The target is a cupin domain-containing protein from Corynebacterium, possibly just one domain of it.

Target sequence: MDTNSPDTFGAPQRSAGTFTLFDAASAAPEPRPERPAPSAARYLEGDGANLILFTFAPGQRLLEHKAAHPITLQCIEGELLLQCQGETHLLRPGMVAHLTELLPHAVTCEESSSGAKLLLTMLTGERHQ

Starting binder sequence: MKMTLEELKEMFEEVKAFLLRKAREHGDQEAEQEVFEFEIQFQQFIAMLESGSEDADEEEIQIYIEMLYQDLYSLYVTFMRKYRNR

Here is the predicted structure of the unmutated complex.
Amino acid sequence: MDTNSPDTFGAPQRSAGTFTLFDAASAAPEPRPERPAPSAARYLEGDGANLILFTFAPGQRLLEHKAAHPITLQCIEGELLLQCQGETHLLRPGMVAHLTELLPHAVTCEESSSGAKLLLTMLTGERHQ
Amino acid sequence: MKMTLEELKEMFEEVKAFLLRKAREHGDQEAEQEVFEFEIQFQQFIAMLESGSEDADEEEIQIYIEMLYQDLYSLYVTFMRKYRNR
């Protein structure tokens, strides 16, 4: 028996919790139109989620990728094409895509658009708090 | 996680060797082909990162390294599920 130690019930909770508020459009990185891929910046890491912001110039694409965790994809500004399971979906602000882990997907900003900003939320699932 | 591009490349070679061995042990030629197709895409992505890394800061490069790591992880898990208990 691992004795009567609190370790039997798992590690102690780290803290009472944290609060974060941000404006995704303002936090998004500067566009880098000379690259084939969008610019990226991580806004939040930990506490059950990772939040990453991508800024697309026209014609840029996030190549087909599989996330190790469930994710949501939200277009913050502009519009984007989401390719998943053989279909192409238009993502406009206000629409939310949810994908389970390991589901292949790609995101494209069309050459004809004015650019776009994407928020990726990776649902890592920590149960602390 | 923080991983260098070179560490990722080393991990890929180890995972590739392991997955090819598992596929061959099961006579699974389709799985073998999947590993080689993954390798082609992986090496193309690596070349893109290496050609553009001078213009990106370390944190941005790390985001893309993590995406590649997740793709490699996904390949590994898919194979382990296929051969679980076999």
């Amino acid at each position: 028996m691992d004795t009567n130690s609190p370790d039997t019930f798992g590690a102690p909770q780290r803290s009472a919790g944290t609060f974060t508020l941000f404006d995704a459009a303002s936090a998004a990185p500067e566009p880098r139109p000379e690259r084939p891929a969008p610019s990226a910046a991580r806004y939040l890491e930990g506490d059950g989620a990772n939040l990453i912001l991508f800024t697309f110039a026209p014609g840029q694409r996030l190549l087909e990728h599989k996330a190790a965790h469930p994710i949501t994809l939200q277009c913050i500004e502009g519009e984007l094409l989401l390719q998943c399971q053989g279909e192409t979906h238009l993502l406009r602000p206000g629409m939310v895509a949810h994908l389970t882990e390991l589901l292949p997907h790609a995101v494209t900003c069309e050459e004809s658009s004015s650019g776009a900003k994407l928020l990726l939320t990776m649902l890592t699932g920590e149960r602390h708090q | 996680m923080k991983m260098t591009l070179e560490e990722l490349k080393e991990m890929f070679e180890e995972v590739k060797a392991f997955l090819l061995r598992k596929a061959r042990e099961h006579g699974d030629q389709e799985a073998e082909q999947e590993v080689f197709e993954f390798e082609i895409q992986f090496q193309q992505f690596i070349a893109m990162l290496e050609s553009g890394s001078e213009d990106a800061d370390e944190e941005e490069i790390q985001i893309y390294i993590e995406m590649l790591y997740q793709d490699l992880y996904s390949l590994y898990v898919t194979f382990m599920r296929k051969y679980r208990n076999r």

Every structure and outcome described here is a computed prediction, plausible but untested by experiment.

## Round 1: position 56

Should tyrosine be put in place of the binder's Ala56, recognition of the target is predicted to improve. Alanine in this loop only grazes the target's Arg35, whereas tyrosine rests against it, probably because a flat ring offers arginine more surface. The binder's Tyr64 also gains contact with the target's Phe54. This variant becomes the working design.

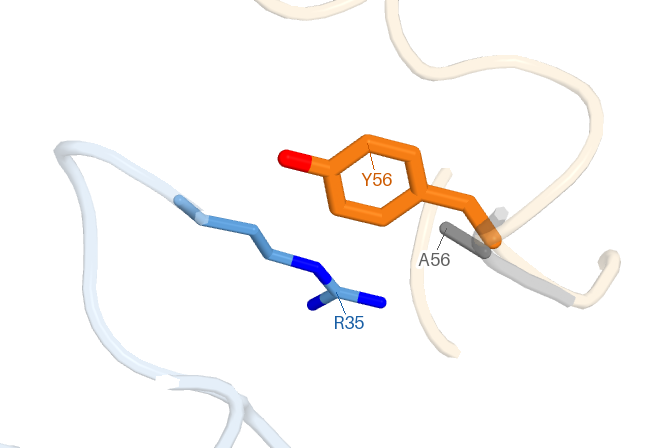
Tyrosine in place of Ala56 beside Arg35, with the old side chain gray, the new one orange and target residues blue. Throughout, dashed lines are the polar contacts of just the one model drawn; the text goes by what most predictions agree on, which may be fewer bonds.

## Round 2: position 67

Judged against the working design, a variant with alanine in place of Met67 has a looser predicted hold. Methionine reaches from the binder's third helix to the target's Phe54 and His65, while alanine only brushes His65. The binder's Tyr64, Tyr73 and Ser74 lose contacts too, suggesting that the long side chain helps seat the helix. Met67 stays.

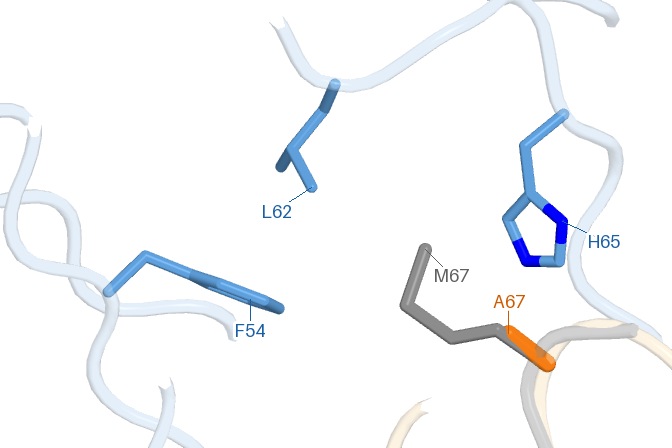
Alanine in place of Met67, with the target's Phe54, Leu62 and His65.

## Round 3: position 56

Phenylalanine in place of Tyr56 likely makes the binder neither tighter nor looser. Both rings lie against the target's Arg35, so the hydroxyl appears to add little. Tyrosine is kept.

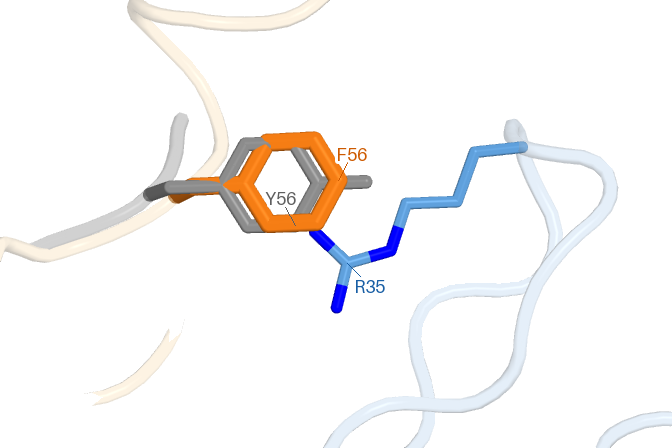
Phenylalanine in place of Tyr56, with the target's Arg35.

## Round 4: positions 63 and 73

Glutamate in place of Ile63, with tryptophan in place of Tyr73, leaves a far weaker binder in the model, with no reliable placement on the target. Isoleucine sits against the target's Ala40, Ala41, Arg42 and Ile52, and tyrosine against its Ala68. Burying a charge in that largely nonpolar patch could be costly, but so could the bulkier ring. Neither substitution is kept.

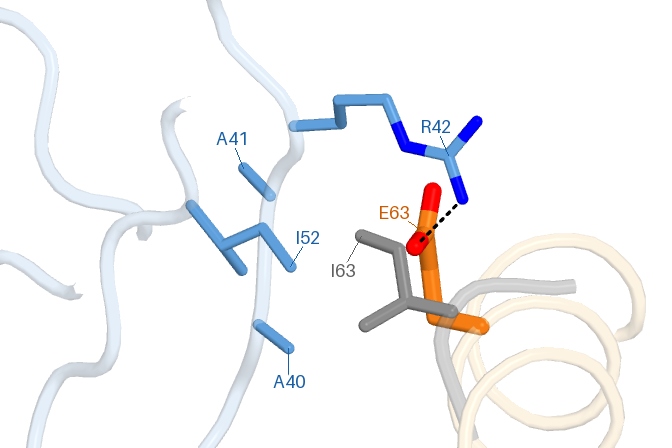
Glutamate in place of Ile63, with the target's Ala40, Ala41, Arg42 and Ile52.

## Round 5: positions 48 and 60

Introducing threonine in place of Met48 and lysine in place of Glu60 should make binding much weaker. The model finds no convincing arrangement for the complex. In the working design, Met48 touches the target's Pro36 and Ala37, while Glu60 forms a salt bridge with its Arg35 and a hydrogen bond to its Ala40 backbone. Lysine would bring like charges together, though the shorter threonine may share the blame. Both are discarded.

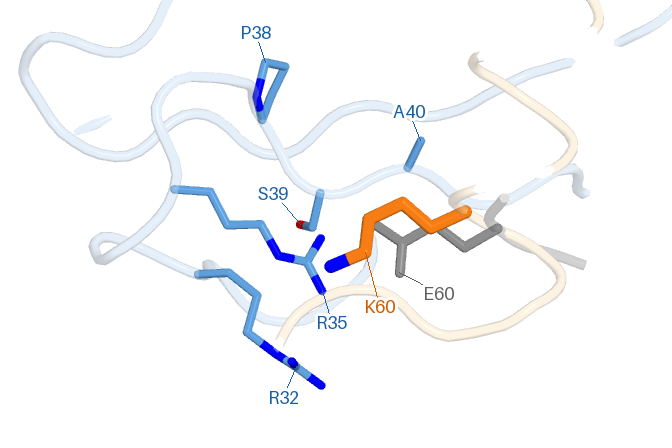
Lysine in place of Glu60, overlaid on the earlier pose, with the target's Arg32, Arg35, Pro38, Ser39 and Ala40.

## Round 6: positions 55, 63 and 66

Should the binder take histidine in place of Asp55, methionine in place of Ile63 and arginine in place of Glu66, recognition is expected to deteriorate. How this variant docks is uncertain. Asp55 makes a backbone hydrogen bond with the target's Arg35, Ile63 covers the patch around its Ile52, and Glu66 pairs with its Arg42. Reversing that last charge is a plausible cause, but the effects cannot be separated. The working design stands.

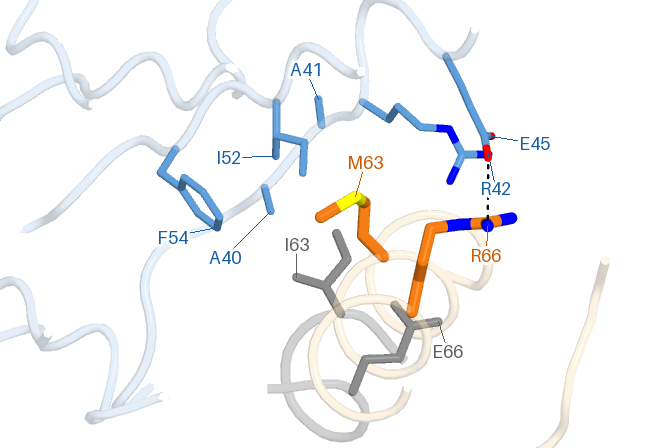
Methionine in place of Ile63 and arginine in place of Glu66, with the target's Ala40, Ala41, Arg42, Glu45, Ile52 and Phe54.

## Round 7: positions 60, 63 and 81

Against the working design, a variant with lysine in place of Glu60, valine in place of Ile63 and valine in place of Arg81 has a far looser predicted grip. No trustworthy pose emerges. The substitutions remove the binder's salt-bridge partners for the target's Arg35 and Glu101 and shrink the side chain facing its Ile52. Any of these could contribute, and none is kept.

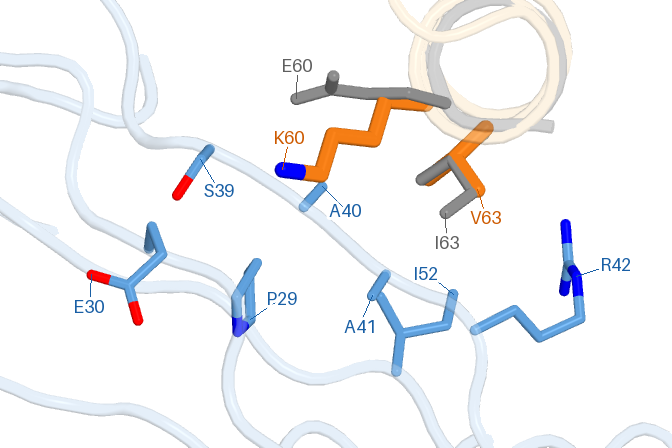
Valine in place of Ile63 and lysine in place of Glu60, overlaid on the earlier pose, with target residues including Ala40, Arg42 and Ile52.

## Round 8: position 60

Methionine in place of Glu60 likely makes the binder much looser. This substitution alone is enough to leave the model without a dependable pose. Methionine is similar in length to glutamate, but can neither pair with the target's Arg35 nor make a comparable hydrogen bond to its Ala40 backbone. The carboxylate therefore seems to be the essential feature, and Glu60 stays.

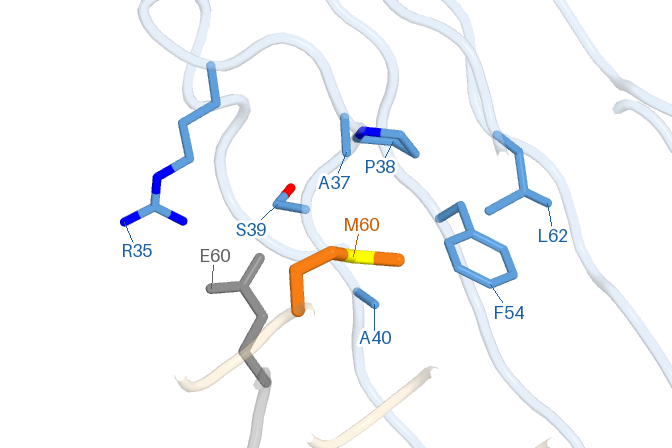
Methionine in place of Glu60, with target residues including Arg35, Pro38, Ser39 and Ala40.

## Round 9: position 78

Leucine in place of Thr78 yields a stronger binder, by prediction. Threonine has no lasting contact, but leucine reaches the target's Lys66 and Leu102. Lysine has a hydrocarbon stem, so both can serve as nonpolar partners, which probably explains the gain. Elsewhere, the binder's Met48 picks up the target's Leu63, while the binder's Asp71 loses its hydrogen bond to the target's His65. Leu78 joins the working design.

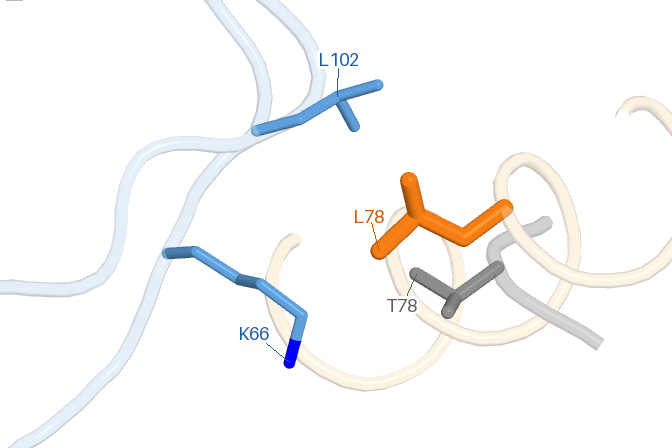
Leucine in place of Thr78, with the target's Lys66 and Leu102.

## Round 10: position 82

Putting arginine in place of Lys82 should make binding weaker. Neither side chain touches the target consistently, yet the binder's Phe45 and Met48 lose the target's Leu63, and Tyr64 loses the target's Leu62. The contacts do not reveal why this mild change acts at a distance. Lys82 is retained.

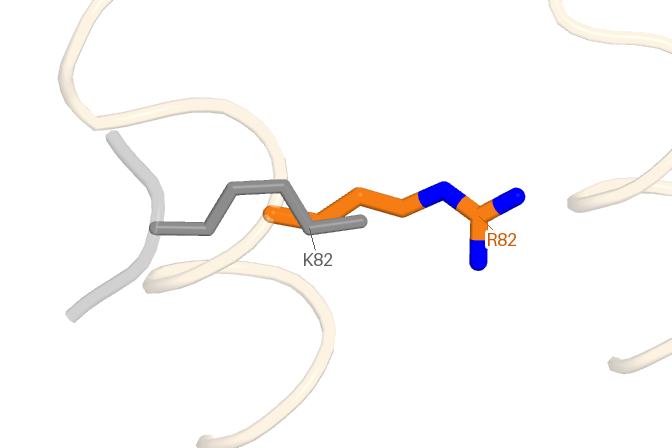
Arginine in place of Lys82, with no target residue near enough to draw.

## Round 11: positions 63 and 70

Should leucine be put in place of Ile63 and aspartate in place of Gln70, recognition is predicted to improve. Leucine covers the same target patch as isoleucine. Aspartate trades glutamine's contacts with the target's Ala67, Ala68 and His69 for a hydrogen bond to its Asn50 and a salt bridge with its Arg127.

The whole binder shifts, bringing its Glu34 and Glu37 into salt bridges with the target's Lys66 and pulling its Met48 off the target's Pro36 and Ala37. The new charge pairs may help, but neither substitution can be credited alone. Both are carried forward.

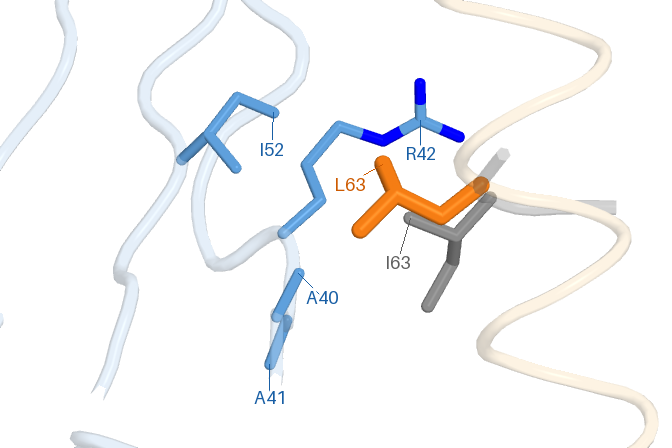
Leucine in place of Ile63, with the old binder overlaid on the new pose and the target's Ala40, Ala41, Arg42 and Ile52.

## Round 12: positions 66 and 75

Compared with the working design, a variant with aspartate in place of Glu66 and asparagine in place of Leu75 has a firmer modelled hold. The shorter acid keeps the salt bridge to the target's Arg42 and no longer lies near its Glu45, perhaps easing repulsion. Asparagine hydrogen-bonds to the target's Lys66, whereas leucine touched its Ala68.

The pose moves again. The binder's Glu34 and Glu37 release the target's Lys66, while Gln41 and Phe45 engage the target's Glu64 and Leu63, respectively. The two substitutions are adopted together.

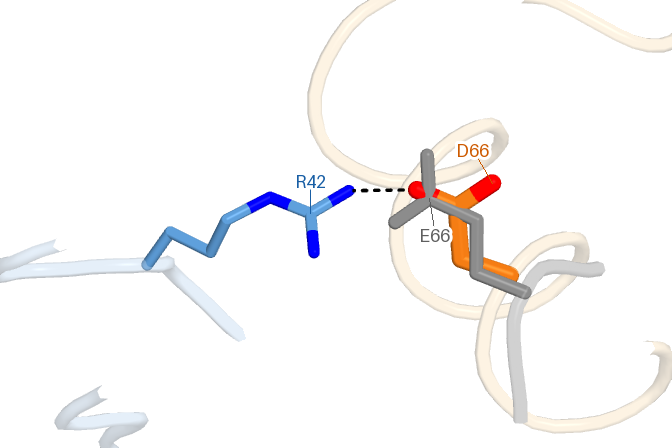
Aspartate in place of Glu66, with the old binder overlaid on the new pose and the target's Arg42.

## Round 13: positions 60 and 67

Lysine in place of Glu60, with glycine in place of Met67, likely makes the binder far looser. The model cannot settle on a placement. The variant gives up both the acid facing the target's Arg35 and the side chain covering its Phe54 and His65, and each loss was unfavorable alone. Glycine may also destabilize the helix. Neither is kept.

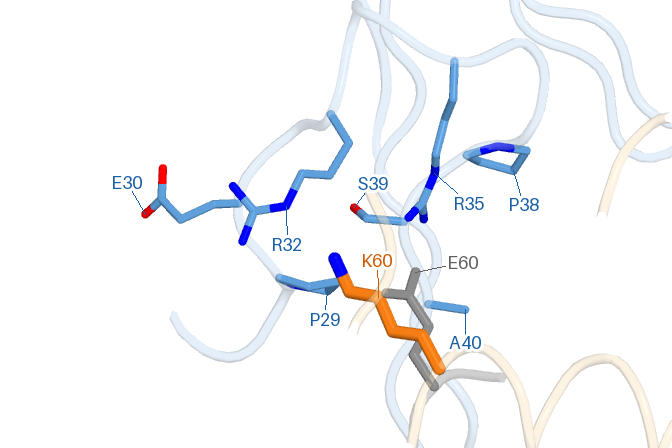
Lysine in place of Glu60, overlaid on the earlier pose, with target residues including Arg32, Arg35 and Ala40.

## Round 14: positions 48 and 70

Isoleucine in place of Met48, with glutamine in place of Asp70, leaves a weaker predicted binder. In the current pose, Met48 touches the target's Pro36, Ala37 and Leu63, and isoleucine misses Ala37. Asp70 now hydrogen-bonds to the target's Ala68 backbone, and glutamine keeps that bond while exchanging the target's Ala67 for its Met122. The binder's Gln41 and Phe45 also lose the target's Glu64 and His65, so the second helix may sit less snugly. Both substitutions are dropped.

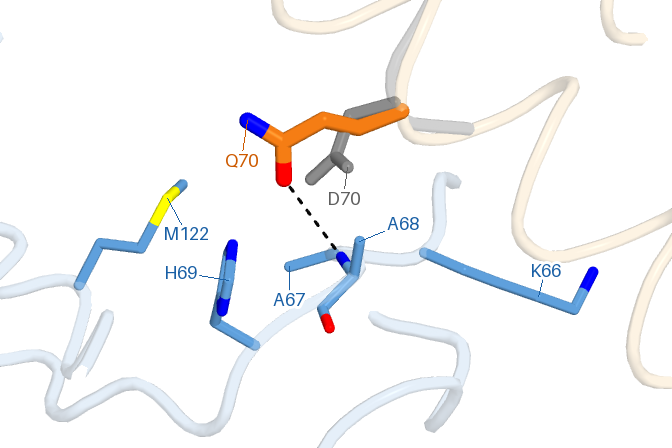
Glutamine in place of Asp70, with the target's Lys66, Ala67, Ala68, His69 and Met122.

## Round 15: positions 15, 51 and 69

Giving the binder aspartate in place of Val15, glutamate in place of Ser51 and arginine in place of Tyr69 should make binding tighter. Valine and tyrosine have no stable target contacts, but aspartate skims the target's Thr3 and Asn4, and arginine lies against its Thr8. Glutamate rests on the target's Pro36, which serine only grazed.

The binder's Met11 and Asp66 also meet the target's N-terminal segment, although Asn75 loses the target's Lys66. The broader interface may explain the gain, with no single substitution clearly responsible. All three enter the working design.

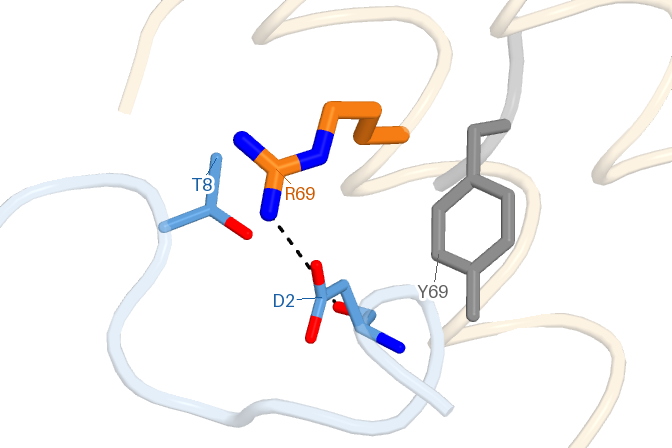
Arginine in place of Tyr69, with the target's Asp2 and Thr8.

## Round 16: positions 63 and 77

Should valine be put in place of Leu63 and isoleucine in place of Val77, recognition is expected to stay about the same. Valine keeps leucine's target partners, and isoleucine makes fuller contact with the target's Leu102. However, the binder's Met11, Arg69 and Tyr73 lose contacts with the target's N-terminal segment, so gains and losses may cancel. The working design is unchanged.

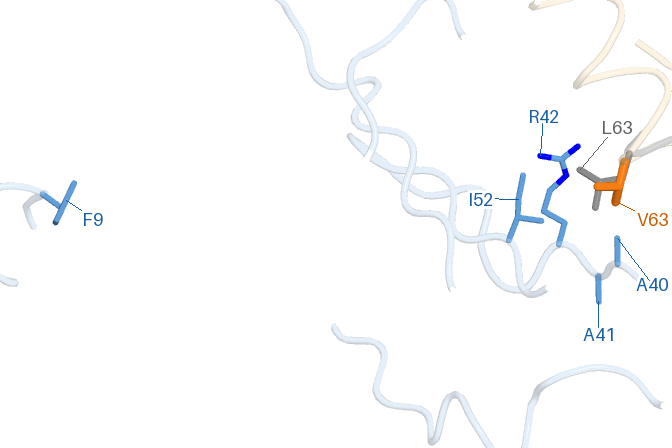
Valine in place of Leu63, with the target's Phe9, Ala40, Ala41, Arg42 and Ile52.

## Round 17: position 71

With serine in place of Asp71, the computed hold is neither firmer nor looser than the working design's. Serine keeps the hydrogen bond to the target's Lys66 backbone but gives up the salt bridge to that residue and the contact with its His65. The binder's Gln41 also loses the target's Glu64. These interactions seem dispensable here, though Asp71 stays.

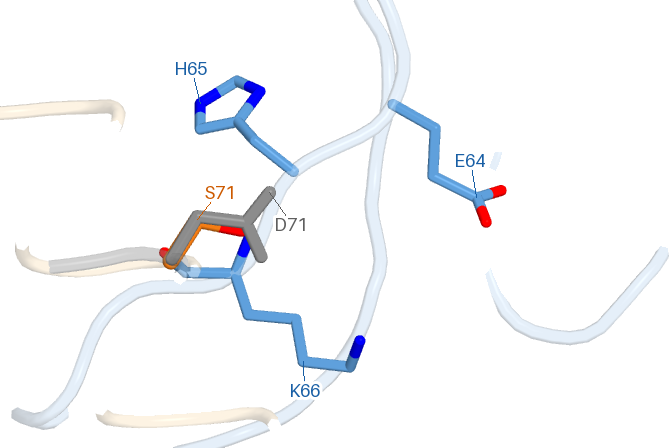
Serine in place of Asp71, with the target's Glu64, His65 and Lys66.

## Round 18: position 74

Alanine in place of Ser74 likely makes the binder no tighter and no looser. Both touch the target's Lys66, but only serine hydrogen-bonds to the backbone of its Ala67 and Ala68. Alanine's preference for helices might offset that loss. Ser74 remains.

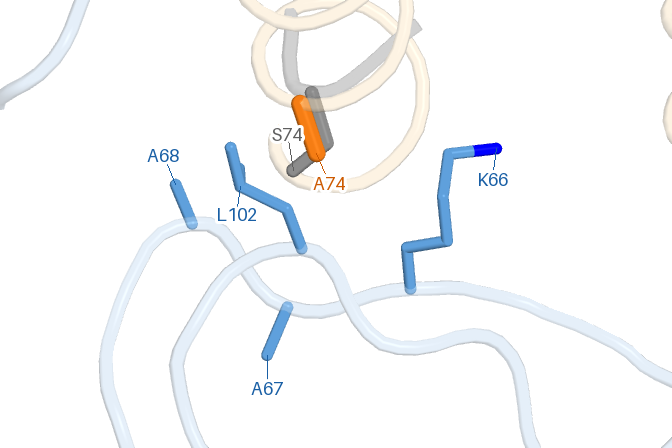
Alanine in place of Ser74, with the target's Lys66, Ala67, Ala68 and Leu102.

## What the target asks of a binder

The best design overall comes from round 15. It carries Asp15, Glu51, Tyr56, Leu63, Asp66, Arg69, Asp70, Asn75 and Leu78, and is predicted to bind far better than the starting design, with a confidently modelled interface.

Final binder sequence: MKMTLEELKEMFEEDKAFLLRKAREHGDQEAEQEVFEFEIQFQQFIAMLEEGSEDYDEEEIQLYIDMLRDDLYSNYVLFMRKYRNR

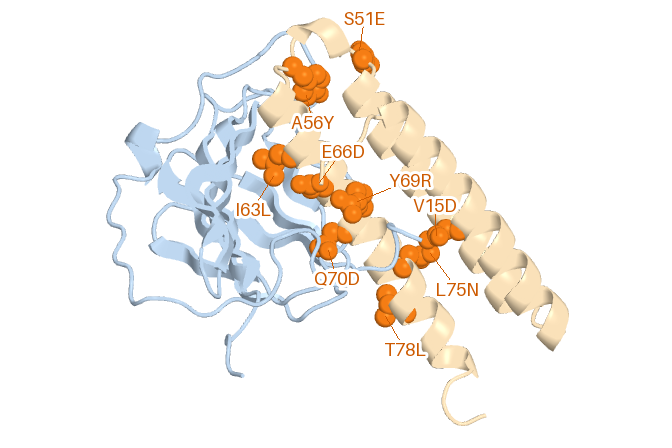
The final complex, with the target pale blue, the binder pale orange and side chains that differ from the start as orange spheres.

The predictions favor an interface carried mainly by the binder's third helix. The clearest requirement is glutamate at position 60, paired with the target's Arg35 and bonded to its Ala40 backbone. An aromatic ring at binder position 56 suits that same arginine, and an acid at 66 complements the target's Arg42, although that pairing is never tested alone.

The favored nonpolar side chains are methionine at 67 against the target's Phe54 and His65, leucine at 78 against its Lys66 and Leu102, and a branched aliphatic residue at 63 over its Ala40 and Ile52. The binder's Met48, Tyr64, Asp70 and contacts with the target's N-terminal segment extend the interface, with less certain individual value. Binder positions 71 and 74 tolerate serine and alanine, respectively.

The predictions argue against removing the acid at 60, truncating Met67 and, for unexplained reasons, putting arginine at 82. On the weaker evidence of combined substitutions, they also disfavor a charge at 63 and positive side chains facing the target's arginines.